# Fitting a nanobody to a reductase surface

Let's begin with the surface the binder covers: a patch of loops and helices where tyrosines and histidines lie among charged side chains and exposed backbone. It belongs to our target, a pyrroline-5-carboxylate reductase catalytic N-terminal domain-containing protein from Actinomycetes.

Here is the target: MTTLGLIGSGHIGSQLARVAAASGYDVILSNSRGPESLHGLVHEIGERATAGTTQDAATADLVVVTIPLAAVPDLPADLLDGRVVIDTTNYYPQRDGDIAELDTEELTTSQFVQRHFAGAHVVKAFNHIYARDITADASPAGSPGRRALIVASDDAQAKARVAAFIDSIGFEPYDMGDLADSWRIQRDTPAYGPRLTTEQLTEKLAAAKRYRDM

And here is the starting nanobody: QVQLQESGGGLVQPGGSLRLSCAASGFTLSDSRMSWVRQAPGEGREWVSDIARRTGYTFYADSVKGRFTIARDNVKNTLYLLMDSLKSDDTAVYYCARRAFDGMDDSEEAFDHWGQGTQVTVSS

Here is the predicted structure of the unmutated complex.
């Protein structure tokens, strides 16, 4: 059975854990406070969820990073070596402080994450869906108007695995390209937040502008 | 000086309607994710509705979905909450609030400005 590890247990993390467990994934939850802090959430989700350390979650088949972007550099750079990593992060200067390479647009947010986890296979996903909509909008394959969610990665095999995960939990996967292309889905772009079909997502991604052009 | 001023509250019968207004000054309303939050007597604050800054995407708590509509008027720089089919448990002080950023994870409830609130009373 495919395992999902979560590094972070905010509302994005807990919502992904809920839909993944409901879809048959075994889920390892973790946060910086330790596994005892997760007793209530594990109980709520049920028998497919367990609480672990960050190291425990890092052993999963798919590892979700769902902590504030500014906290990513505090994780050991080799923690996720060899893993397929789902990067849900966004850059908010009001929360994260100024990060020069992101402010100049030298790097996208997911390139910043990939650079830190150099030995990992980083896939941008789930950064443009509000946490409450993860459980609310999930629908079976073939459903009319199924919500599309992007994947972006420099690693084609990792991208395909995360696309399959997206489909399995109730969303239509949308390959938007490489990590460098993911600027089109970052905060304040037209596709950031709304519920969109594949066709609508194509239109909104095409309408995106770089922050420097906004 | 950022300011938010709510108005439009009052006493209404069950099943009735009200429109709340929130006049914003000191910033452009559409540049921020905006919220309505309410507080019933003796209760904590309860999130009601959001409108996203750029897309205008709207969100509702389950308790108000289908009955309330959040909207904004960028010419008047005013946020609205249109409340229909009011129930006694909608009785609360309603606050207009600005979020510090438009985040996807609502466990990060970083409100940076609040209005003074307007009382809505649904009398049975």
């Amino acid at each position: 059975m495919t395992t999902l590890g979560l590094i972070g247990s905010g509302h994005i993390g807990s919502q992904l854990a809920r839909v993944a467990a409901a879809s048959g994934y075994d889920v390892i939850l973790s946060n910086s406070r330790g596994p005892e802090s997760l007793h209530g959430l594990v109980h709520e989700i049920g028998e497919r969820a367990t609480a672990g350390t960050t190291q425990d979650a890092a052993t999963a088949d798919l590892v979700v990073v769902t902590i504030p972007l500014a906290a990513v550099p505090d994780l050991p750079a080799d923690l996720l070596d060899g893993r397929v990593v789902i990067d849900t992060t966004n850059y908010y200067p009001q929360r994260d402080g100024d990060i020069a390479e992101l402010d100049t647009e030298e790097l996208t947010t997911s390139q910043f994450v990939q650079r830190h986890f150099a030995g990992a296979h980083v896939v941008k996903a789930f950064n443009h869906i509000y946490a409450r909509d993860i459980t609310a909008d999930a629908s079976p394959a073939g459903s009319p108007g199924r919500r599309a969610l992007i994947v972006a990665s420099d690693d084609a095999q990792a991208k395909a695995r995360v696309a399959a995960f997206i489909d399995s939990i109730g969303f239509e996967p949308y390959d938007m390209g490489d990590l460098a292309d993911s600027w089109r889905i970052q905060r304040d772009t037209p596709a950031y937040g709304p519920r969109l079909t594949t066709e609508q997502l194509t239109e909104k991604l095409a309408a995106a502008k770089r922050y420097r052009d906004m | 000086q950022v300011q938010l001023q709510e108005s439009g509250g009052g006493l209404v019968q069950p099943g009735g309607s009200l429109r709340l207004s929130c006049a914003a000054s000191g910033f452009t309303l559409s540049d921020s994710r905006m919220s309505w939050v309410r507080q019933a007597p003796g209760e904590g604050r309860e999130w009601v509705s959001d409108i996203a800054r750029r897309t205008g995407y709207t969100f509702y708590a389950d308790s108000v979905k289908g009955r309330f509509t959040i909207a904004r008027d960028n010419v008047k720089n005013t946020l609205y909450l249109l409340m229909d089919s009011l129930k006694s448990d909608d009785t609360a002080v309603y606050y207009c609030a600005r979020r510090a950023f438009d985040g996807m994870d609502d466990s990060e409830e970083a409100f940076d400005h609040w209005g003074q609130g307007t009382q809505v009373t649904v009398s049975s």

Numbering runs sequentially along each chain, without an antibody scheme. Every structure and binding effect we discuss is computed, and none is measured.

At the start, the binder's CDR3 loop makes most of the contacts, reaching the target around H11, Y92, Y130 and Y192. CDR1 meets target Y130, while CDR2 extends from there to target D188 and P194. We compare each design with the best so far, which I call the baseline.

## 1. R33L

Upon R33L, in CDR1, the complex is predicted to form far less readily. The arginine rests against target Y130, whereas leucine finds no lasting partner, and binder Y57 leaves that ring too. New contacts elsewhere, including a salt bridge from binder D50 to target R132, apparently cannot make up for uncovering Y130.

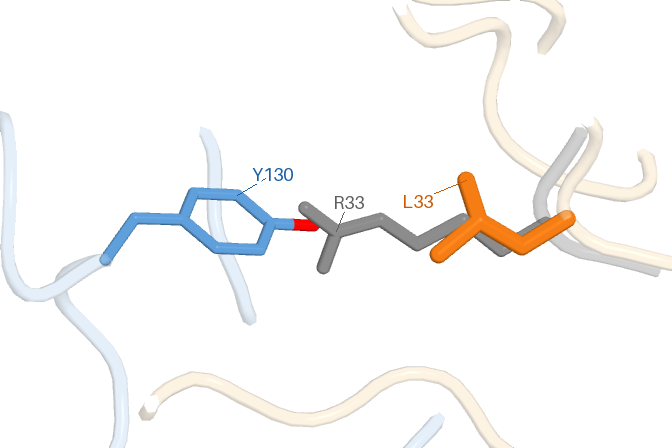
R33L beside target Y130, with the old side chain in gray, the new one in orange and the target in blue. In every panel, a dashed line is a polar contact in that particular model; only those that persist from model to model count as bonds in the text.

## 2. D102S

After D102S, in CDR3, the binder is expected to hold on about as tightly as the baseline. Serine gives up the hydrogen bond to target Y130, keeps the backbone bond to Y192, and adds bonds to Y92 and D188. The pose shifts, and binder R33 replaces R53 as the salt-bridge partner of target D188. It looks like an even trade, and we keep the aspartate.

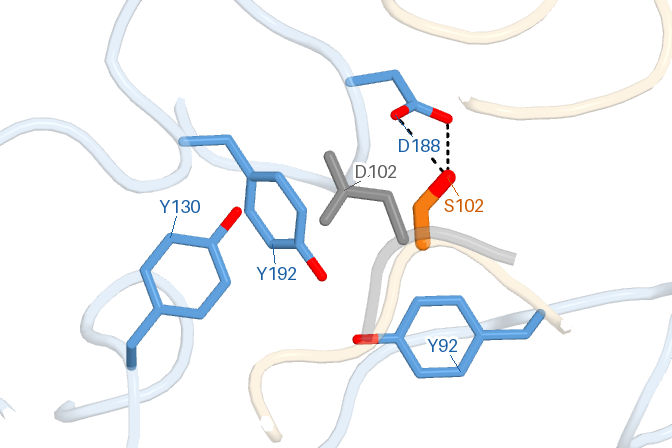
D102S with target Y92, Y130, D188 and Y192.

## 3. R53L+R54Y

According to the prediction, R53L+R54Y makes the binder much worse at holding the target. In CDR2, leucine loses R53's salt bridge to target D188, and Y54, replacing an arginine with no regular partner, only grazes that aspartate. The lost charge pair is the likely cause, although the substitutions are not tested separately.

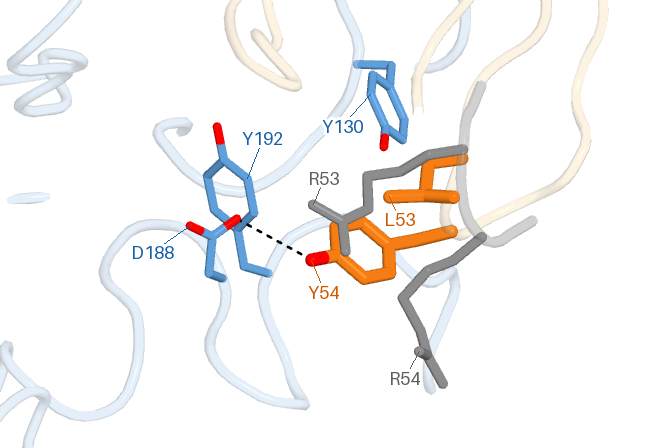
R53L+R54Y with target Y130, D188 and Y192, the old binder laid onto the new pose.

## 4. A52M

With A52M, the modelled complex forms more readily. This CDR2 alanine hardly reaches target Y130, but methionine lies against Y192 and G193, and binder F59 also settles onto G193. A long, flexible, nonpolar side chain plausibly fills space that alanine leaves empty. Some contacts go, including binder D102's hydrogen bond to target Y130, yet A52M becomes our baseline.

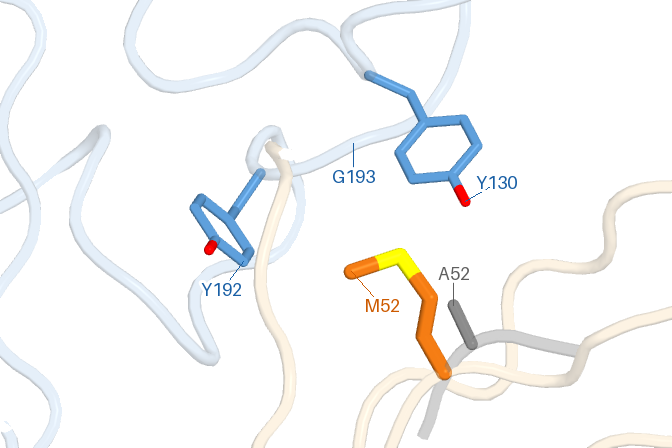
A52M with target Y130, Y192 and G193.

## 5. Y57E+D106T

After Y57E+D106T, the predicted grip is far looser than the baseline's. Binder Y57, in CDR2, now lies against target P190 and P194 and hydrogen-bonds to K204 and the P190 backbone; glutamate keeps only the P194 contact. In CDR3, threonine stays against target Y130 but loses D106's hydrogen bond to H11 and salt bridge to R132. Both loops give something up, so we cannot apportion the blame.

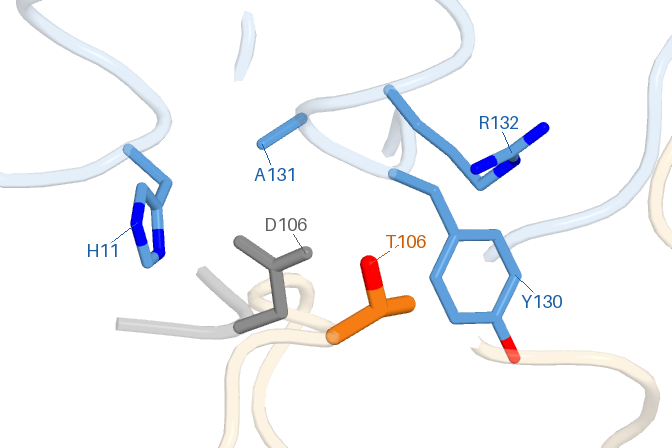
D106T with target H11, Y130, A131 and R132.

## 6. Y57F+D102N

The prediction for Y57F+D102N is a binder much worse at holding the target. Phenylalanine still meets target P194, but without a hydroxyl it loses the bonds to P190 and K204. Asparagine at 102 replaces a close approach between negative charges with a hydrogen bond to target D188, which looks helpful. Since serine is tolerated at 102, I suspect the missing hydroxyl, though this pair cannot prove it.

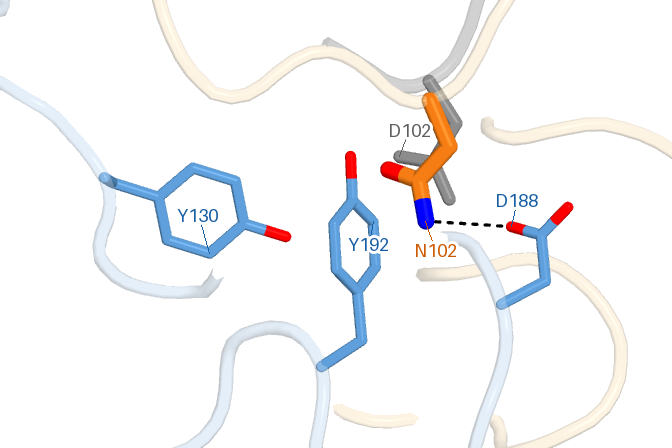
D102N with target Y130, D188 and Y192.

## 7. G103Y

Upon G103Y, the complex is computed to form far less readily. This CDR3 glycine brushes target Y92, Y130 and Y192. With tyrosine, the binder cannot be placed reliably, so we have no new contacts to interpret. Perhaps the ring lacks room, or the loop needs a backbone bend that glycine adopts easily.

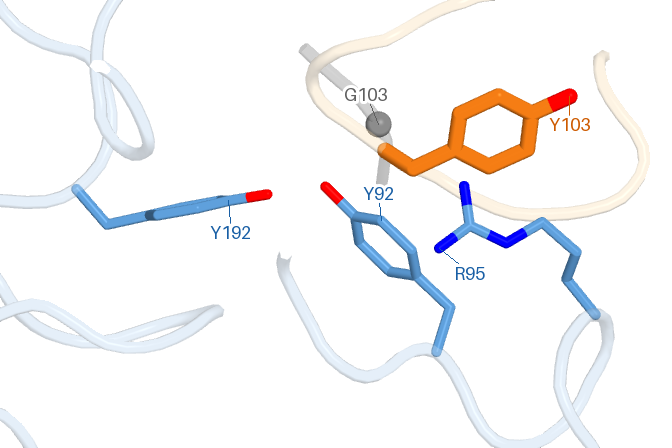
G103Y with target Y92, R95 and Y192.

## 8. R99Y+F101Y

After R99Y+F101Y, both in CDR3, the binder is predicted to hold on more tightly than the baseline. The local contacts hardly explain it: Y99 loses the arginine's faint touch on target Y130, and Y101 meets target Y92 and R95 just as phenylalanine does.

The benefit may be indirect. Binder R33 gains a hydrogen bond to target Y130, and target R132 gains a salt bridge from binder D50 and a bond from D106 to its backbone, although binder D105 releases target I12. We carry both substitutions forward without knowing which matters.

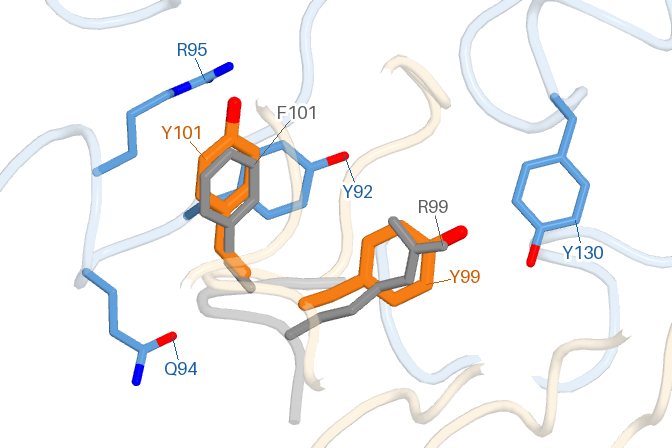
R99Y+F101Y with target Y92, Q94, R95 and Y130.

## 9. G103Y

On this new baseline, G103Y is predicted to make the binder far worse at holding the target. The glycine still skims the same target tyrosines, and its replacement again leaves the pose uncertain. The changes at binder positions 99 and 101 do not seem to help the loop accommodate a ring.

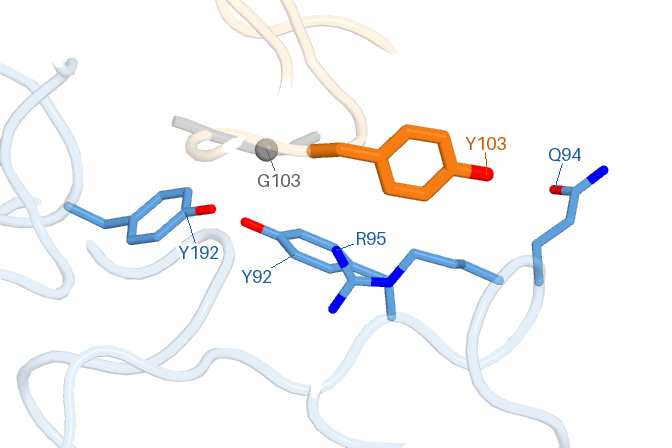
G103Y with target Y92, Q94, R95 and Y192.

## 10. A100L+G103Y

With A100L+G103Y, the modelled complex forms much less readily. Binder A100, also in CDR3, makes only glancing contact with target Q94, and the variant has no trustworthy placement. G103Y alone produces a large setback on this baseline, so we learn little about the leucine.

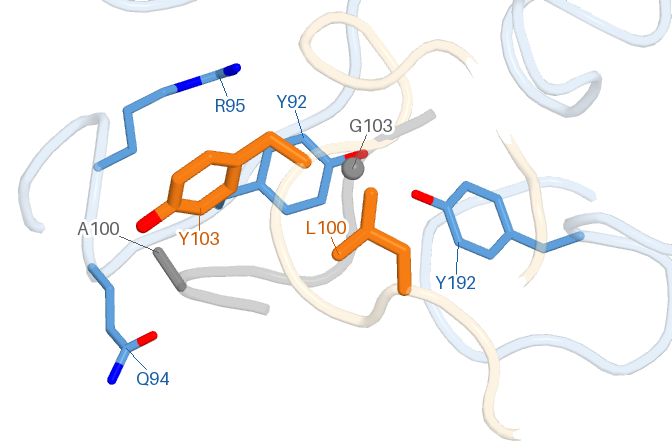
A100L+G103Y with target Y92, Q94, R95 and Y192.

## 11. R33E+M104L

After R33E+M104L, the expected hold is tighter than the baseline's. Despite the reversed charge, E33 keeps both the packing and the hydrogen bond with target Y130. Recall that leucine here loses that contact: position 33 seems to need a polar group that reaches the tyrosine, with either charge acceptable.

In CDR3, L104 covers target H128, I129, Y130 and Y192 as methionine does and adds G193, though the backbone bond to A131 goes. Nearby, binder Y101 picks up target Q94, and D102 bonds to target Y92 through its side chain instead of its backbone. Both substitutions enter the baseline, and neither can take sole credit.

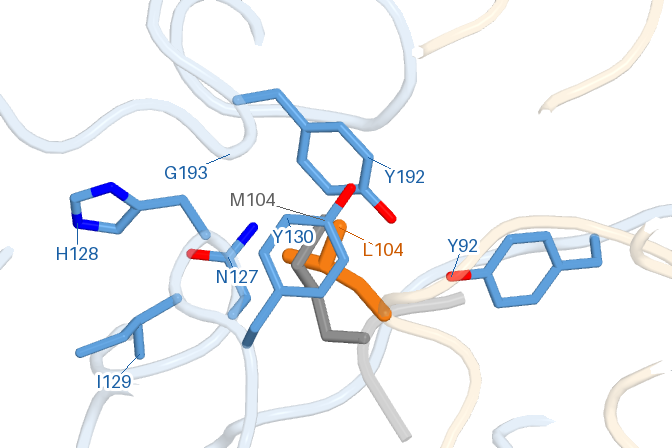
M104L with target Y92, N127 through Y130, Y192 and G193.

## 12. G103Y

According to the prediction, G103Y makes this updated binder far worse at holding the target. The glycine now has just a light contact with target Y130, yet tyrosine still yields no dependable pose. A residue can evidently matter while touching very little, perhaps by shaping its loop.

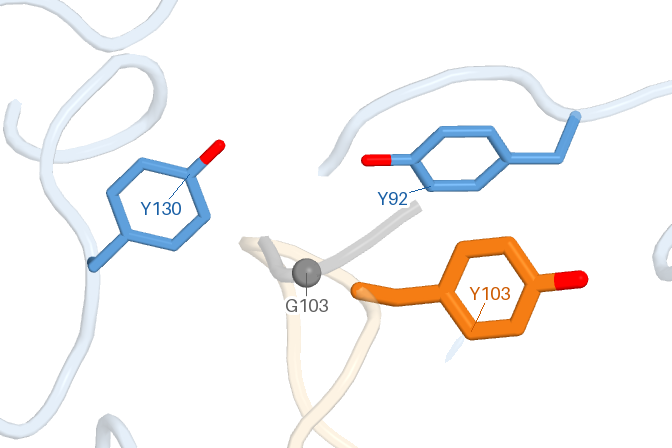
G103Y with target Y92 and Y130.

## 13. G103Y+L104M

Upon G103Y+L104M, the complex is predicted to form far less readily. The baseline's L104 nestles between the target's Y130 and Y192 loops, while the variant's position is unresolved. Restoring methionine does not rescue the neighbouring tyrosine, in keeping with the earlier designs that contain both.

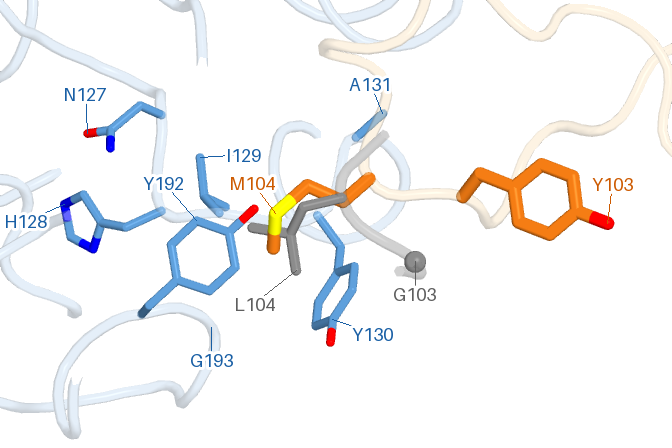
G103Y+L104M with target N127 through A131, Y192 and G193.

## 14. D106Y

After D106Y, the modelled binder holds on more loosely than the baseline. By now D106 occupies the spot that binder D105 holds at the start, against target G10, H11 and I12. It hydrogen-bonds to the backbone of H11 and I12, and to T66. A small carboxylate suits such a site, where a helix begins and backbone NH groups are exposed. Tyrosine merely brushes H11, so losing this anchor probably explains the decline.

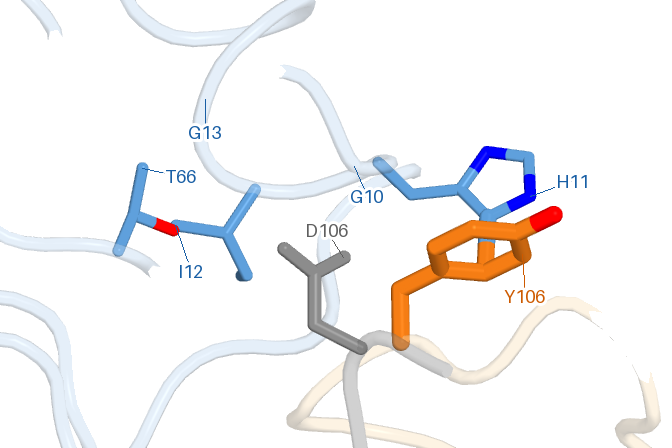
D106Y with target G10 through G13 and T66.

## 15. A100L+G103Y

On the present baseline, A100L+G103Y is computed to make the binder much worse at holding the target. Binder A100 has no persistent contact to lose, and G103 only grazes target Y130. The variant's pose is again too uncertain to read, and the tyrosine remains our suspect.

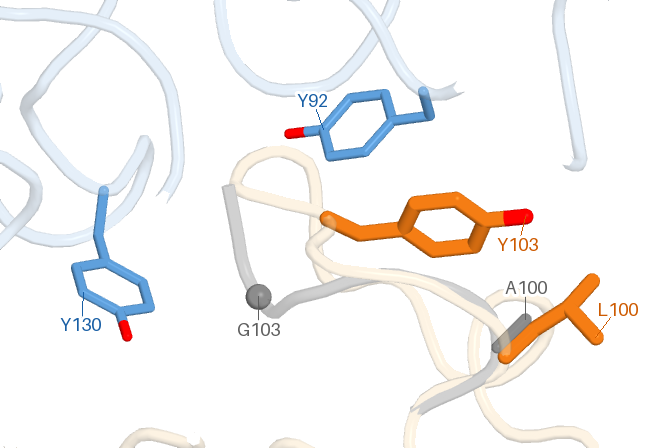
A100L+G103Y with target Y92 and Y130, the variant laid onto the earlier design's pose.

## 16. D102F

With D102F, the predicted complex forms far less readily. The aspartate touches and hydrogen-bonds to both target Y92 and Y192, whereas phenylalanine only leans on Y92. Further along CDR3, D105 loses its backbone bond to target Y92, and D106 its bond to the H11 backbone. Given the earlier tolerance of serine, this site probably suits a small polar group better than a nonpolar ring.

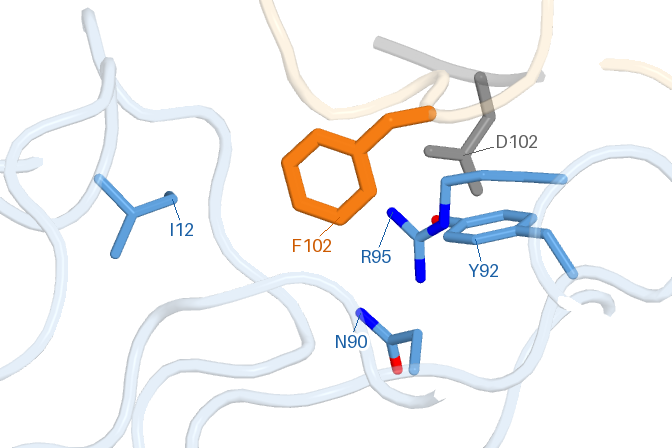
D102F with target I12, N90, Y92 and R95, the old binder laid onto the new pose.

## 17. A100L

After A100L alone, the binder is expected to hold on about as tightly as the baseline. Leucine just reaches target Q94, which alanine does not, while binder D106 loses its bond to target T66. We keep the alanine. This neutral result supports G103Y as the source of trouble when the two come together.

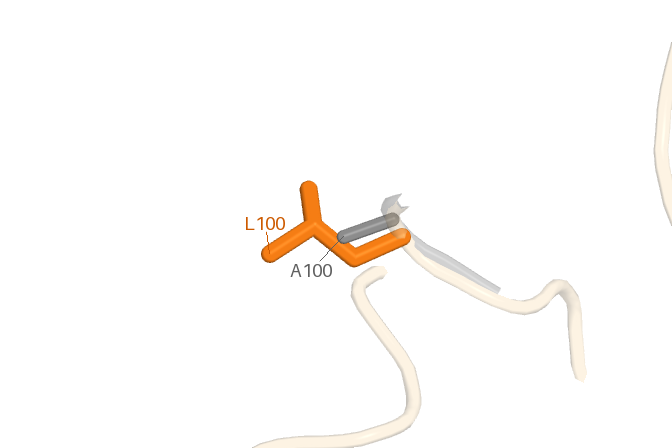
A100L, with no target residue close enough to be drawn.

## What this target wants

Our best design carries R33E+A52M+R99Y+F101Y+M104L and is predicted to bind far better than the starting nanobody.

Here is its sequence: QVQLQESGGGLVQPGGSLRLSCAASGFTLSDSEMSWVRQAPGEGREWVSDIMRRTGYTFYADSVKGRFTIARDNVKNTLYLLMDSLKSDDTAVYYCARYAYDGLDDSEEAFDHWGQGTQVTVSS

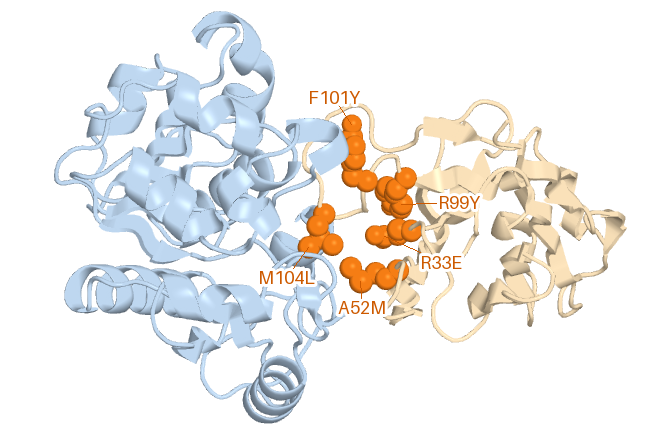
The whole final complex, with the target in pale blue, the binder in pale orange and side chains that differ from the start as orange spheres.

So what do the predictions favor? At the centre, they favor nonpolar cover over target Y130, Y192 and G193, supplied by binder M52, F59 and L104. Only the methionine's benefit is shown in isolation. Beside these, position 33 does best with a polar side chain that reaches target Y130, and an aromatic ring at 101 lies against target Y92, Q94 and R95.

Around that centre, they favor well-placed polar groups: a tyrosine at 57 for the target's P190 backbone, a small hydrogen-bonding residue at 102 for target Y92 and Y192, and an aspartate at 106 for the helix beginning at target H11. Binder R53 and D50 complement the charges of target D188 and R132.

The predictions argue against leucine at 33, bulky rings at 102 or 106 and, less certainly, removing the charge at 53 or the hydroxyl at 57. Position 100 accepts leucine without benefit. At 103 they consistently favor glycine over tyrosine, however little of the target that glycine touches.